Nanobody mutations at the interface with CsgC

The target is the curli assembly protein CsgC from Hymenobacter, and the sequence used may be one domain of it.

Target sequence: MKRVPLVLAALLAQPGGAFVQVPVPPCQARLELTQHDQLLTVAGHCRSTAPAPAHYRYQLLVTRQSRAGRSQNSQGGEFMLLPNQDLVLSQVRVSALAHDEYQAKLLIFDLQGQIVARDSAGQGTAMH

The site is mostly a face of beta strands, with an adjoining loop. The binder is a nanobody (VHH), numbered sequentially along its chain rather than by an antibody scheme.

Starting nanobody: EVQLVESGGGLVQAGGSLRLSCVASGIDYGLLAAAWYRQPPGNERDWVATIVLDRPNYADSVKGRFTVSRDNAKNTLYLQMNSLEPEDTATYYCWDIFDDIWGQGTLVTVSS

Structure prediction before any mutation:
Amino acid sequence: MKRVPLVLAALLAQPGGAFVQVPVPPCQARLELTQHDQLLTVAGHCRSTAPAPAHYRYQLLVTRQSRAGRSQNSQGGEFMLLPNQDLVLSQVRVSALAHDEYQAKLLIFDLQGQIVARDSAGQGTAMH
Amino acid sequence: EVQLVESGGGLVQAGGSLRLSCVASGIDYGLLAAAWYRQPPGNERDWVATIVLDRPNYADSVKGRFTVSRDNAKNTLYLQMNSLEPEDTATYYCWDIFDDIWGQGTLVTVSS
Repeated sequence: MKRVPLVLAALLAQPGGAFVQVPVPPCQARLELTQHDQLLTVAGHCRSTAPAPAHYRYQLLVTRQSRAGRSQNSQGGEFMLLPNQDLVLSQVRVSALAHDEYQAKLLIFDLQGQIVARDSAGQGTAMH
Repeated sequence: EVQLVESGGGLVQAGGSLRLSCVASGIDYGLLAAAWYRQPPGNERDWVATIVLDRPNYADSVKGRFTVSRDNAKNTLYLQMNSLEPEDTATYYCWDIFDDIWGQGTLVTVSS
């Protein structure tokens, strides 16, 4: 019977209680999609869930499949995220014609290169 | 659909080398973000190396011994493993991060 939040139980179980739960991600990645006319804007966001400032890298990747072919766009960079901050990282704009399919992925990395957060979005039948 | 097939695993003595390959099919934009993970016997899957676009990164336990690389023309991800130690024994998995697809794994056994 688990009536106490897992995170709080692990913090209260010192010493040796550090094995009680799976680590909470230090931030949340979020894709924001807006369409106006035949243009889709994909914006990447990262919101802190950690109590301290931290440095990250990100990559925003967008692919589009149309009758004319396929295309891909990417943006990336380094950033610092403060506690309680919700940061807009960058945005990518692509055509959004009828029957076009797109897939977007936002990846957040720590400075060691390990992924710490991600989000996915798509339009059409290609939601992976 | 995207599929990944790892190869190149096997039995090798400590101090030896192996080169793992991960061939991707069903991808028309290349492996934009990919990684190697490994699962030692009886343990959880551990991060080994990541390559995003052209920037590689490595877990501390493999720095200087392992090299990740990518050949976009062949849609193939490589892991060159040198100076192998018994602690490197694991099933090695390729991960296409962008498509969120894993390969089936290739077993590497390092004997002392």

At the start, the nanobody's CDR1 lies by target Arg70 and Gln72, its CDR2 by target Arg57, Gln59 and Phe109, and its CDR3 across target Leu61, Lys105, Leu107, Ile115 and Arg118. Its framework meets the target loop around Gly113.

All structures here are predicted, and every binding outcome is computed from their interfaces rather than measured. Each design mutates the parent sequence, meaning the best nanobody so far, and is compared with it.

Design 1. D99L replaces an acidic CDR3 residue that only grazes target Gln103. The mutation is expected to hurt binding, and the parent stays. The model cannot place the variant reliably, and so marginal a contact does not explain why. Asp99 may help shape its own loop.

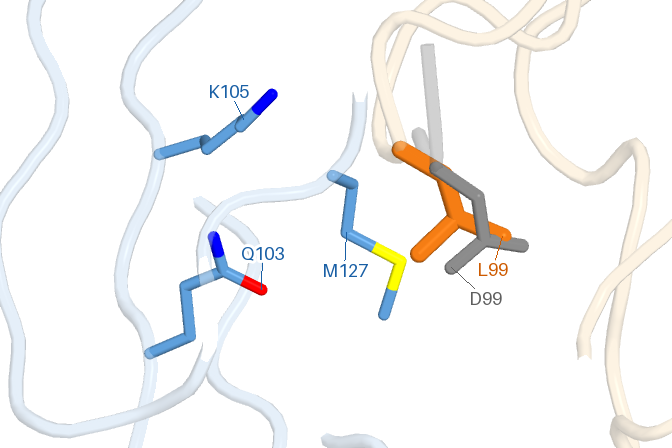
D99L near target Gln103, Lys105 and Met127, with the old side chain gray, the new one orange and target residues blue, as in all close-ups. The close-ups each come from a single predicted structure, whose polar contacts are dashed; the description keeps to bonds found in a majority of the models.

Design 2. D100Y puts an aromatic ring in place of the CDR3 aspartate that forms a salt bridge with target Arg118. It is predicted to be strongly deleterious and is dropped. No dependable binding mode emerges. Tyrosine is uncharged, so losing the ion pair is a likely cause, though bulk could also contribute.

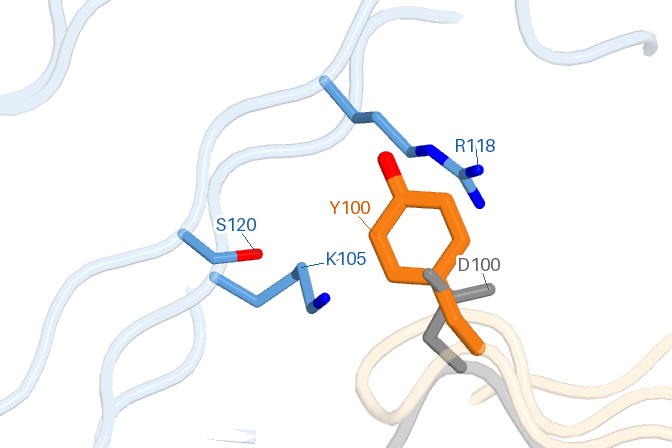
D100Y laid onto the parent's pose, with target Lys105, Arg118 and Ser120.

Design 3. D100Q exchanges the same partner of target Arg118 for a neutral amide. This variant is far less likely to bind, by the model, and is discarded. Its placement is also uncertain. Glutamine is polar and much smaller than tyrosine, which points to the missing negative charge as the shared problem.

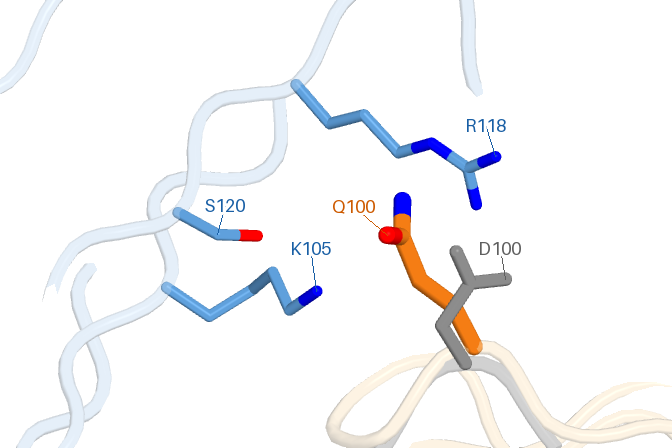
D100Q overlaid on the parent's pose, near target Lys105, Arg118 and Ser120.

Design 4. L53K changes a CDR2 leucine that rests against target Gln59. The mutation is expected to enhance affinity, and it enters the parent sequence. Lys53 contacts target Ser74 instead, while the nanobody's Tyr29 loses touch with target Thr63. A long, flexible side chain with a charged tip probably suits this polar patch better than leucine does.

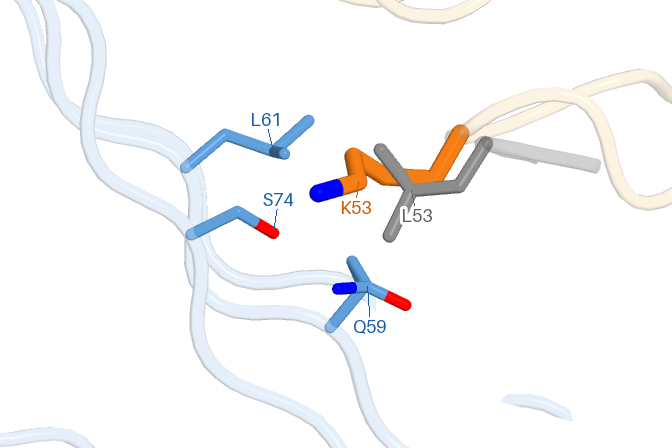
L53K with target Gln59, Leu61 and Ser74.

Design 5. W95I shrinks the CDR3 tryptophan that lies against target Ile115 and Arg118. A large reduction in affinity is expected, so Trp95 stays. The model finds no convincing arrangement for the complex. A broad indole ring can cover both an aliphatic side chain and the flat end of an arginine, and isoleucine probably cannot span them.

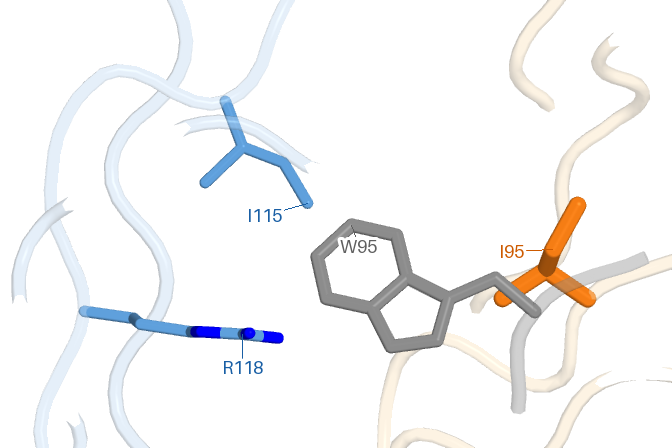
W95I beside target Ile115 and Arg118.

Design 6. F98Y adds a hydroxyl to the CDR3 ring that sits among target Leu61, Thr63, Gln103 and Lys105. Small as it is, the change is expected to hurt binding badly, and it is not kept. The variant has no reliable docked position. The ring may fit so closely that a hydroxyl either clashes or is buried without a hydrogen-bond partner.

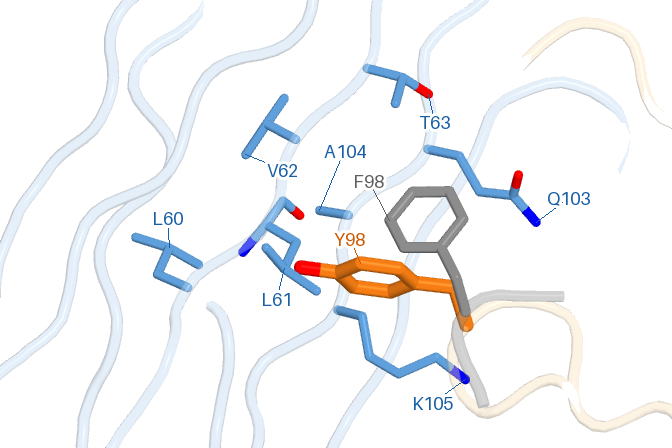
F98Y laid onto the parent's pose, among target residues including Leu61, Thr63, Gln103 and Lys105.

Design 7. Y29V removes a CDR1 tyrosine that leans on target Arg70 and makes a backbone hydrogen bond to target Gln72. The model makes this variant much less likely to bind, and the parent is unchanged. The complex is no longer predicted with confidence. Valine probably lacks the reach and flat surface that let a ring lie along arginine.

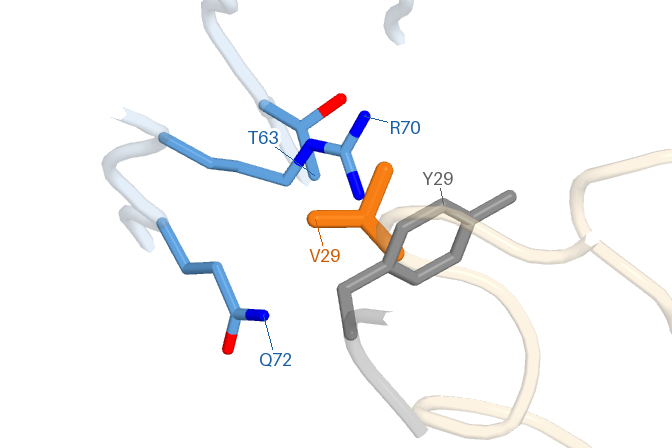
Y29V superposed on the parent's pose, with target Thr63, Arg70 and Gln72.

Design 8. I97L moves a side-chain branch in CDR3, where isoleucine contacts target Leu107 and Ile115 and makes a backbone hydrogen bond to target Lys105. The mutation is predicted to be strongly beneficial and is carried forward. Leu97 retains only the Leu107 contact, and the nanobody shifts. Its Thr50 gains a hydrogen bond to the backbone of target Gly113, its Asn57 meets target Gln112, and its Asp60 hydrogen-bonds to that glutamine. Meanwhile its Leu32 leaves target Gln72 and its Lys53 leaves target Ser74. Leucine's shape may let the nanobody settle closer to the target loop.

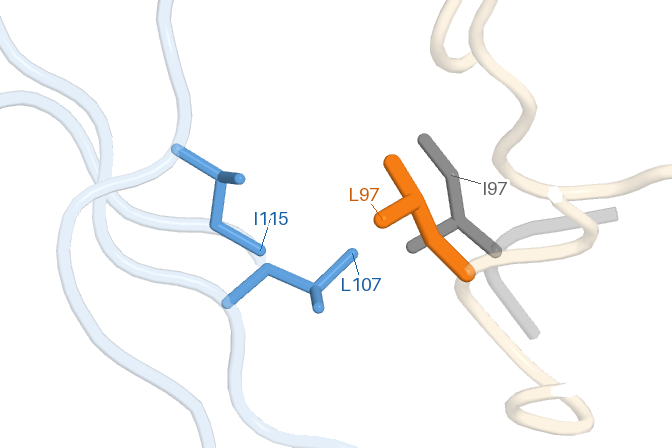
I97L against target Leu107 and Ile115.

Design 9. D28T neutralizes a CDR1 aspartate that lies against target Arg70 and forms a salt bridge with it. The change is predicted to be neutral, so the parent keeps Asp28. Thr28 makes a backbone hydrogen bond to Arg70 instead. Either this compensates or the salt bridge contributes little.

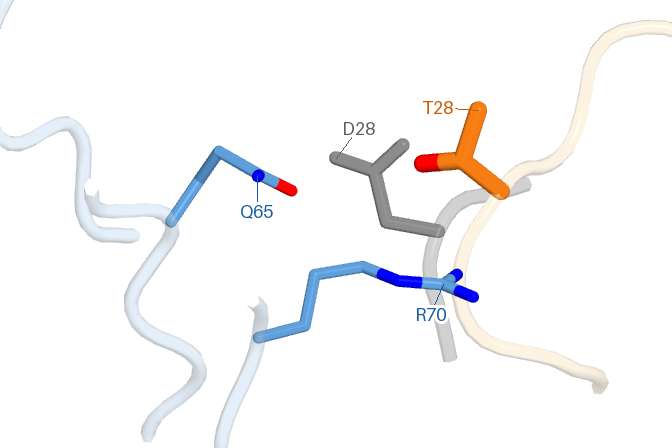
D28T near target Gln65 and Arg70.

Design 10. T50Y enlarges the CDR2 threonine that hydrogen-bonds to the backbone of target Gly113. Affinity is expected to fall sharply, and the variant is set aside. It cannot be positioned with any certainty. Tyrosine carries its hydroxyl much farther out, so it probably both forfeits the bond and crowds the target loop.

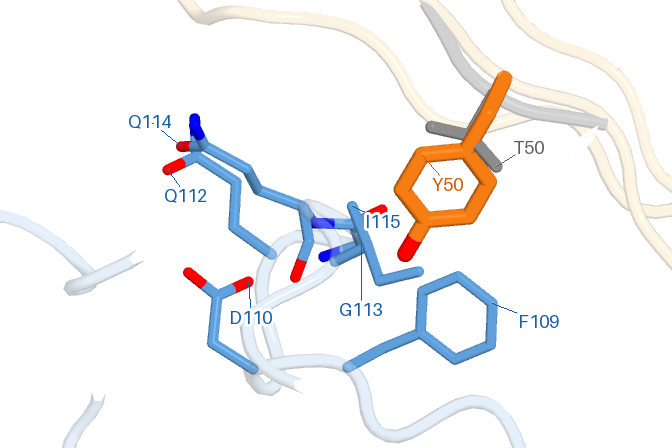
T50Y laid onto the parent's pose, with target Phe109, Asp110 and Gln112 through Ile115.

Design 11. V52T swaps a methyl for a hydroxyl on the CDR2 valine that touches target Gln59 and Phe109. The variant is about as likely to bind as the parent, by the model, and Val52 remains. Thr52 keeps both contacts. The two side chains are nearly the same shape, which suggests that fit matters more than polarity here.

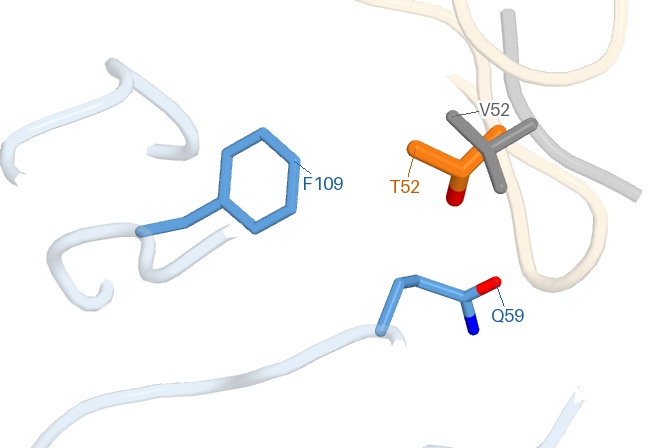
V52T with target Gln59 and Phe109.

Design 12. D100W places the largest aromatic side chain at the CDR3 position that pairs with target Arg118. It is expected to hurt binding severely and is not adopted. Again the model offers no trustworthy complex. Rings can stack on arginine, but tryptophan, like tyrosine and glutamine, appears unable to stand in for the negative charge.

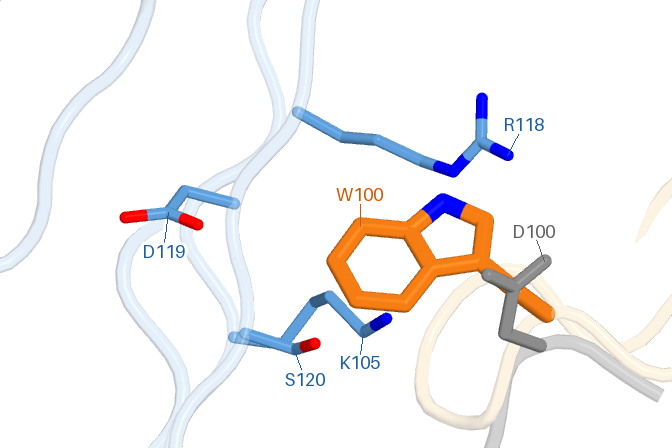
D100W overlaid on the parent's pose, with target Lys105, Arg118, Asp119 and Ser120.

Design 13. N57S shortens a CDR2 asparagine that contacts target Gln112 and Gly113. This is expected to help binding, and Ser57 joins the parent sequence. Serine touches only Gly113, so no added contact explains the gain. A smaller side chain may simply sit more comfortably against the loop.

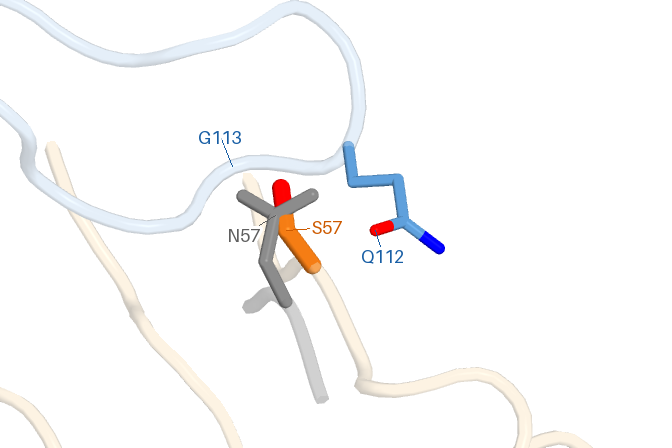
N57S next to target Gln112 and Gly113.

Design 14. D28T returns on the updated parent, where the CDR1 aspartate still forms its salt bridge with target Arg70. Little change in affinity is expected, and Asp28 is retained. This time Thr28 simply rests against Arg70. The result on both backgrounds suggests that this charge is dispensable, unlike that of the nanobody's Asp100.

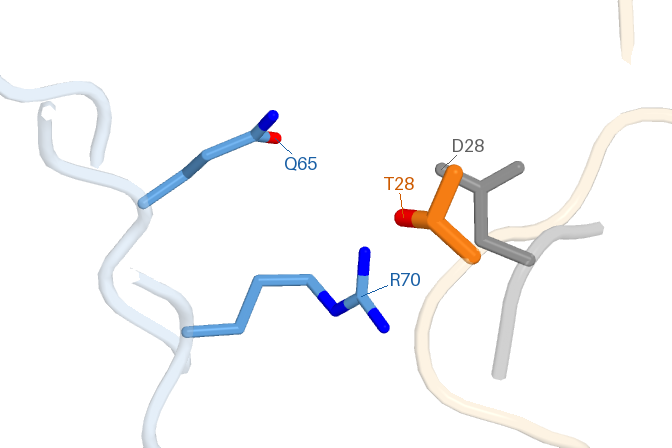
D28T on the updated parent, with target Gln65 and Arg70.

Design 15. L97I restores the original CDR3 residue. In the current parent, Leu97 touches both target Leu107 and Ile115 and makes a backbone hydrogen bond to target Lys105. The reversal is predicted to be strongly deleterious, so leucine stays. Ile97 keeps all those contacts, but the nanobody's Thr50 loses its bond to the backbone of target Gly113. That bond appeared with I97L, so branching at position 97 may act indirectly, through how CDR2 meets the loop.

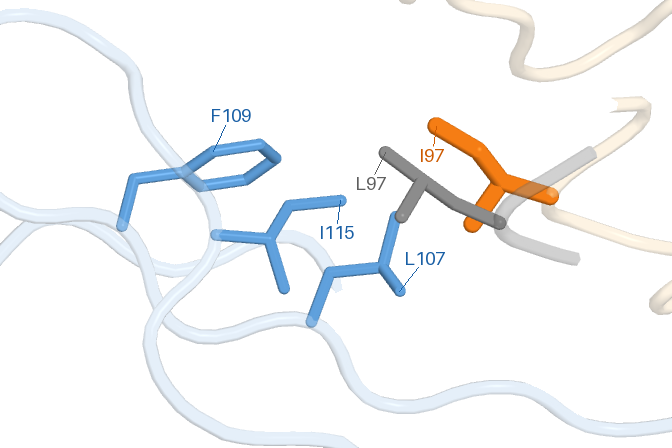
L97I among target Leu107, Phe109 and Ile115.

Design 16. Y29N substitutes a small amide for the CDR1 ring that lies against target Arg70. The variant is less likely to bind, by the model, and is not kept. Asn29 forms backbone-mediated hydrogen bonds with Arg70, but the nanobody shifts, losing the salt bridge from its Asp28 to Arg70 and the backbone bond from its Leu97 to target Lys105. As with valine, the missing ring is the likely cause, and the new polar contacts seem not to replace it.

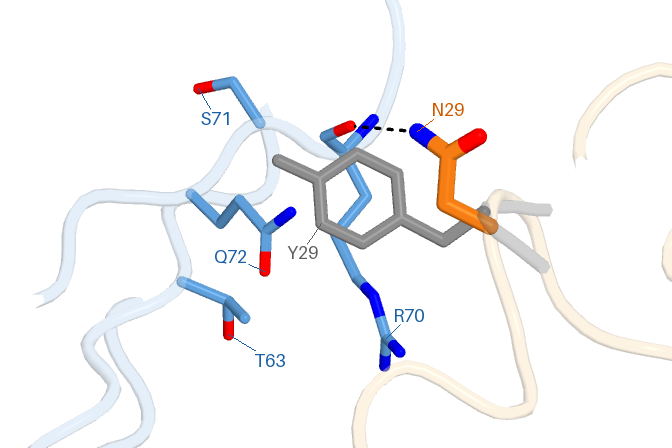
Y29N with target Thr63, Arg70, Ser71 and Gln72.

Design 17. Y58F removes the hydroxyl from a CDR2 tyrosine that only brushes target Gln112. The predicted effect is neutral, and Tyr58 remains. Phe58 is equally peripheral, although the nanobody's Ser57 loses contact with target Gly113. The hydroxyl probably has little role at the interface.

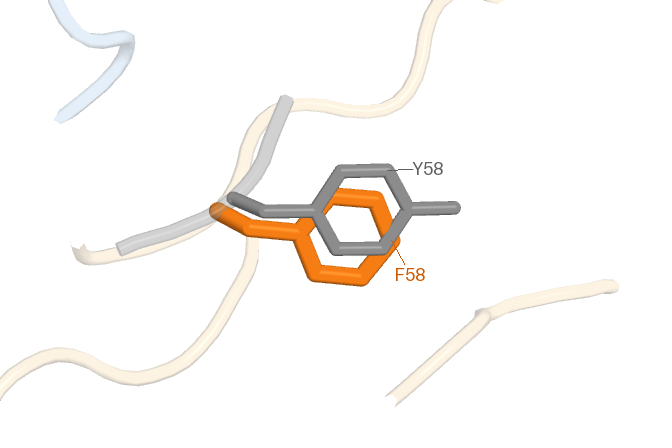
Y58F, with no target residue close enough to be drawn.

The best design overall carries L53K/N57S/I97L. By the model it is far more likely to bind than the starting nanobody, and its interface is predicted with confidence.

Final nanobody: EVQLVESGGGLVQAGGSLRLSCVASGIDYGLLAAAWYRQPPGNERDWVATIVKDRPSYADSVKGRFTVSRDNAKNTLYLQMNSLEPEDTATYYCWDLFDDIWGQGTLVTVSS

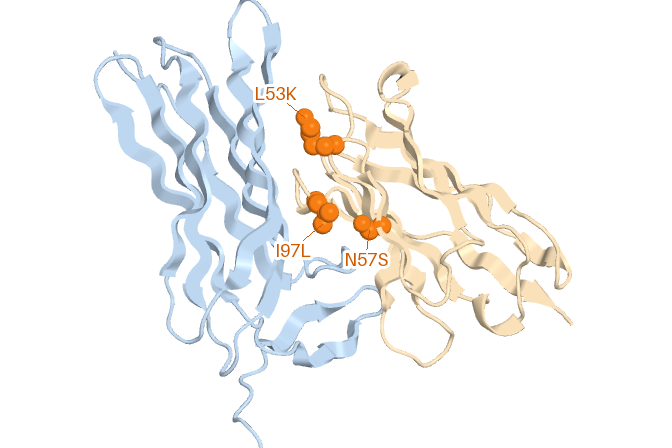
The final complex, with the target pale blue, the nanobody pale orange and the side chains that differ from the start as orange spheres.

Against this target, the predictions favor a closely fitted CDR3. They call for tryptophan at position 95 over target Ile115 and Arg118, leucine rather than isoleucine at 97 against target Leu107 and Ile115, and phenylalanine at 98 among target Leu61, Thr63, Gln103 and Lys105. Aspartate is preferred at 99, and especially at 100, where it pairs with target Arg118.

Along the target loop, the predictions favor small polar side chains, with the nanobody's Thr50 bonding to the backbone of target Gly113 and its Ser57 alongside. Framework Trp47 and Asp60 also contact this loop but remain untested. Elsewhere on the nanobody, lysine is preferred to leucine at 53, where it finally hydrogen-bonds to target Ser74, and tyrosine at 29 is preferred against target Arg70. Positions 28, 52 and 58 tolerate the modest changes tried.

The changes to avoid, by the model, are removing the charge at nanobody position 100, trading the rings at 29 or 95 for smaller side chains, adding bulk at 50 or a hydroxyl at 98, and putting leucine at 99 or isoleucine back at 97.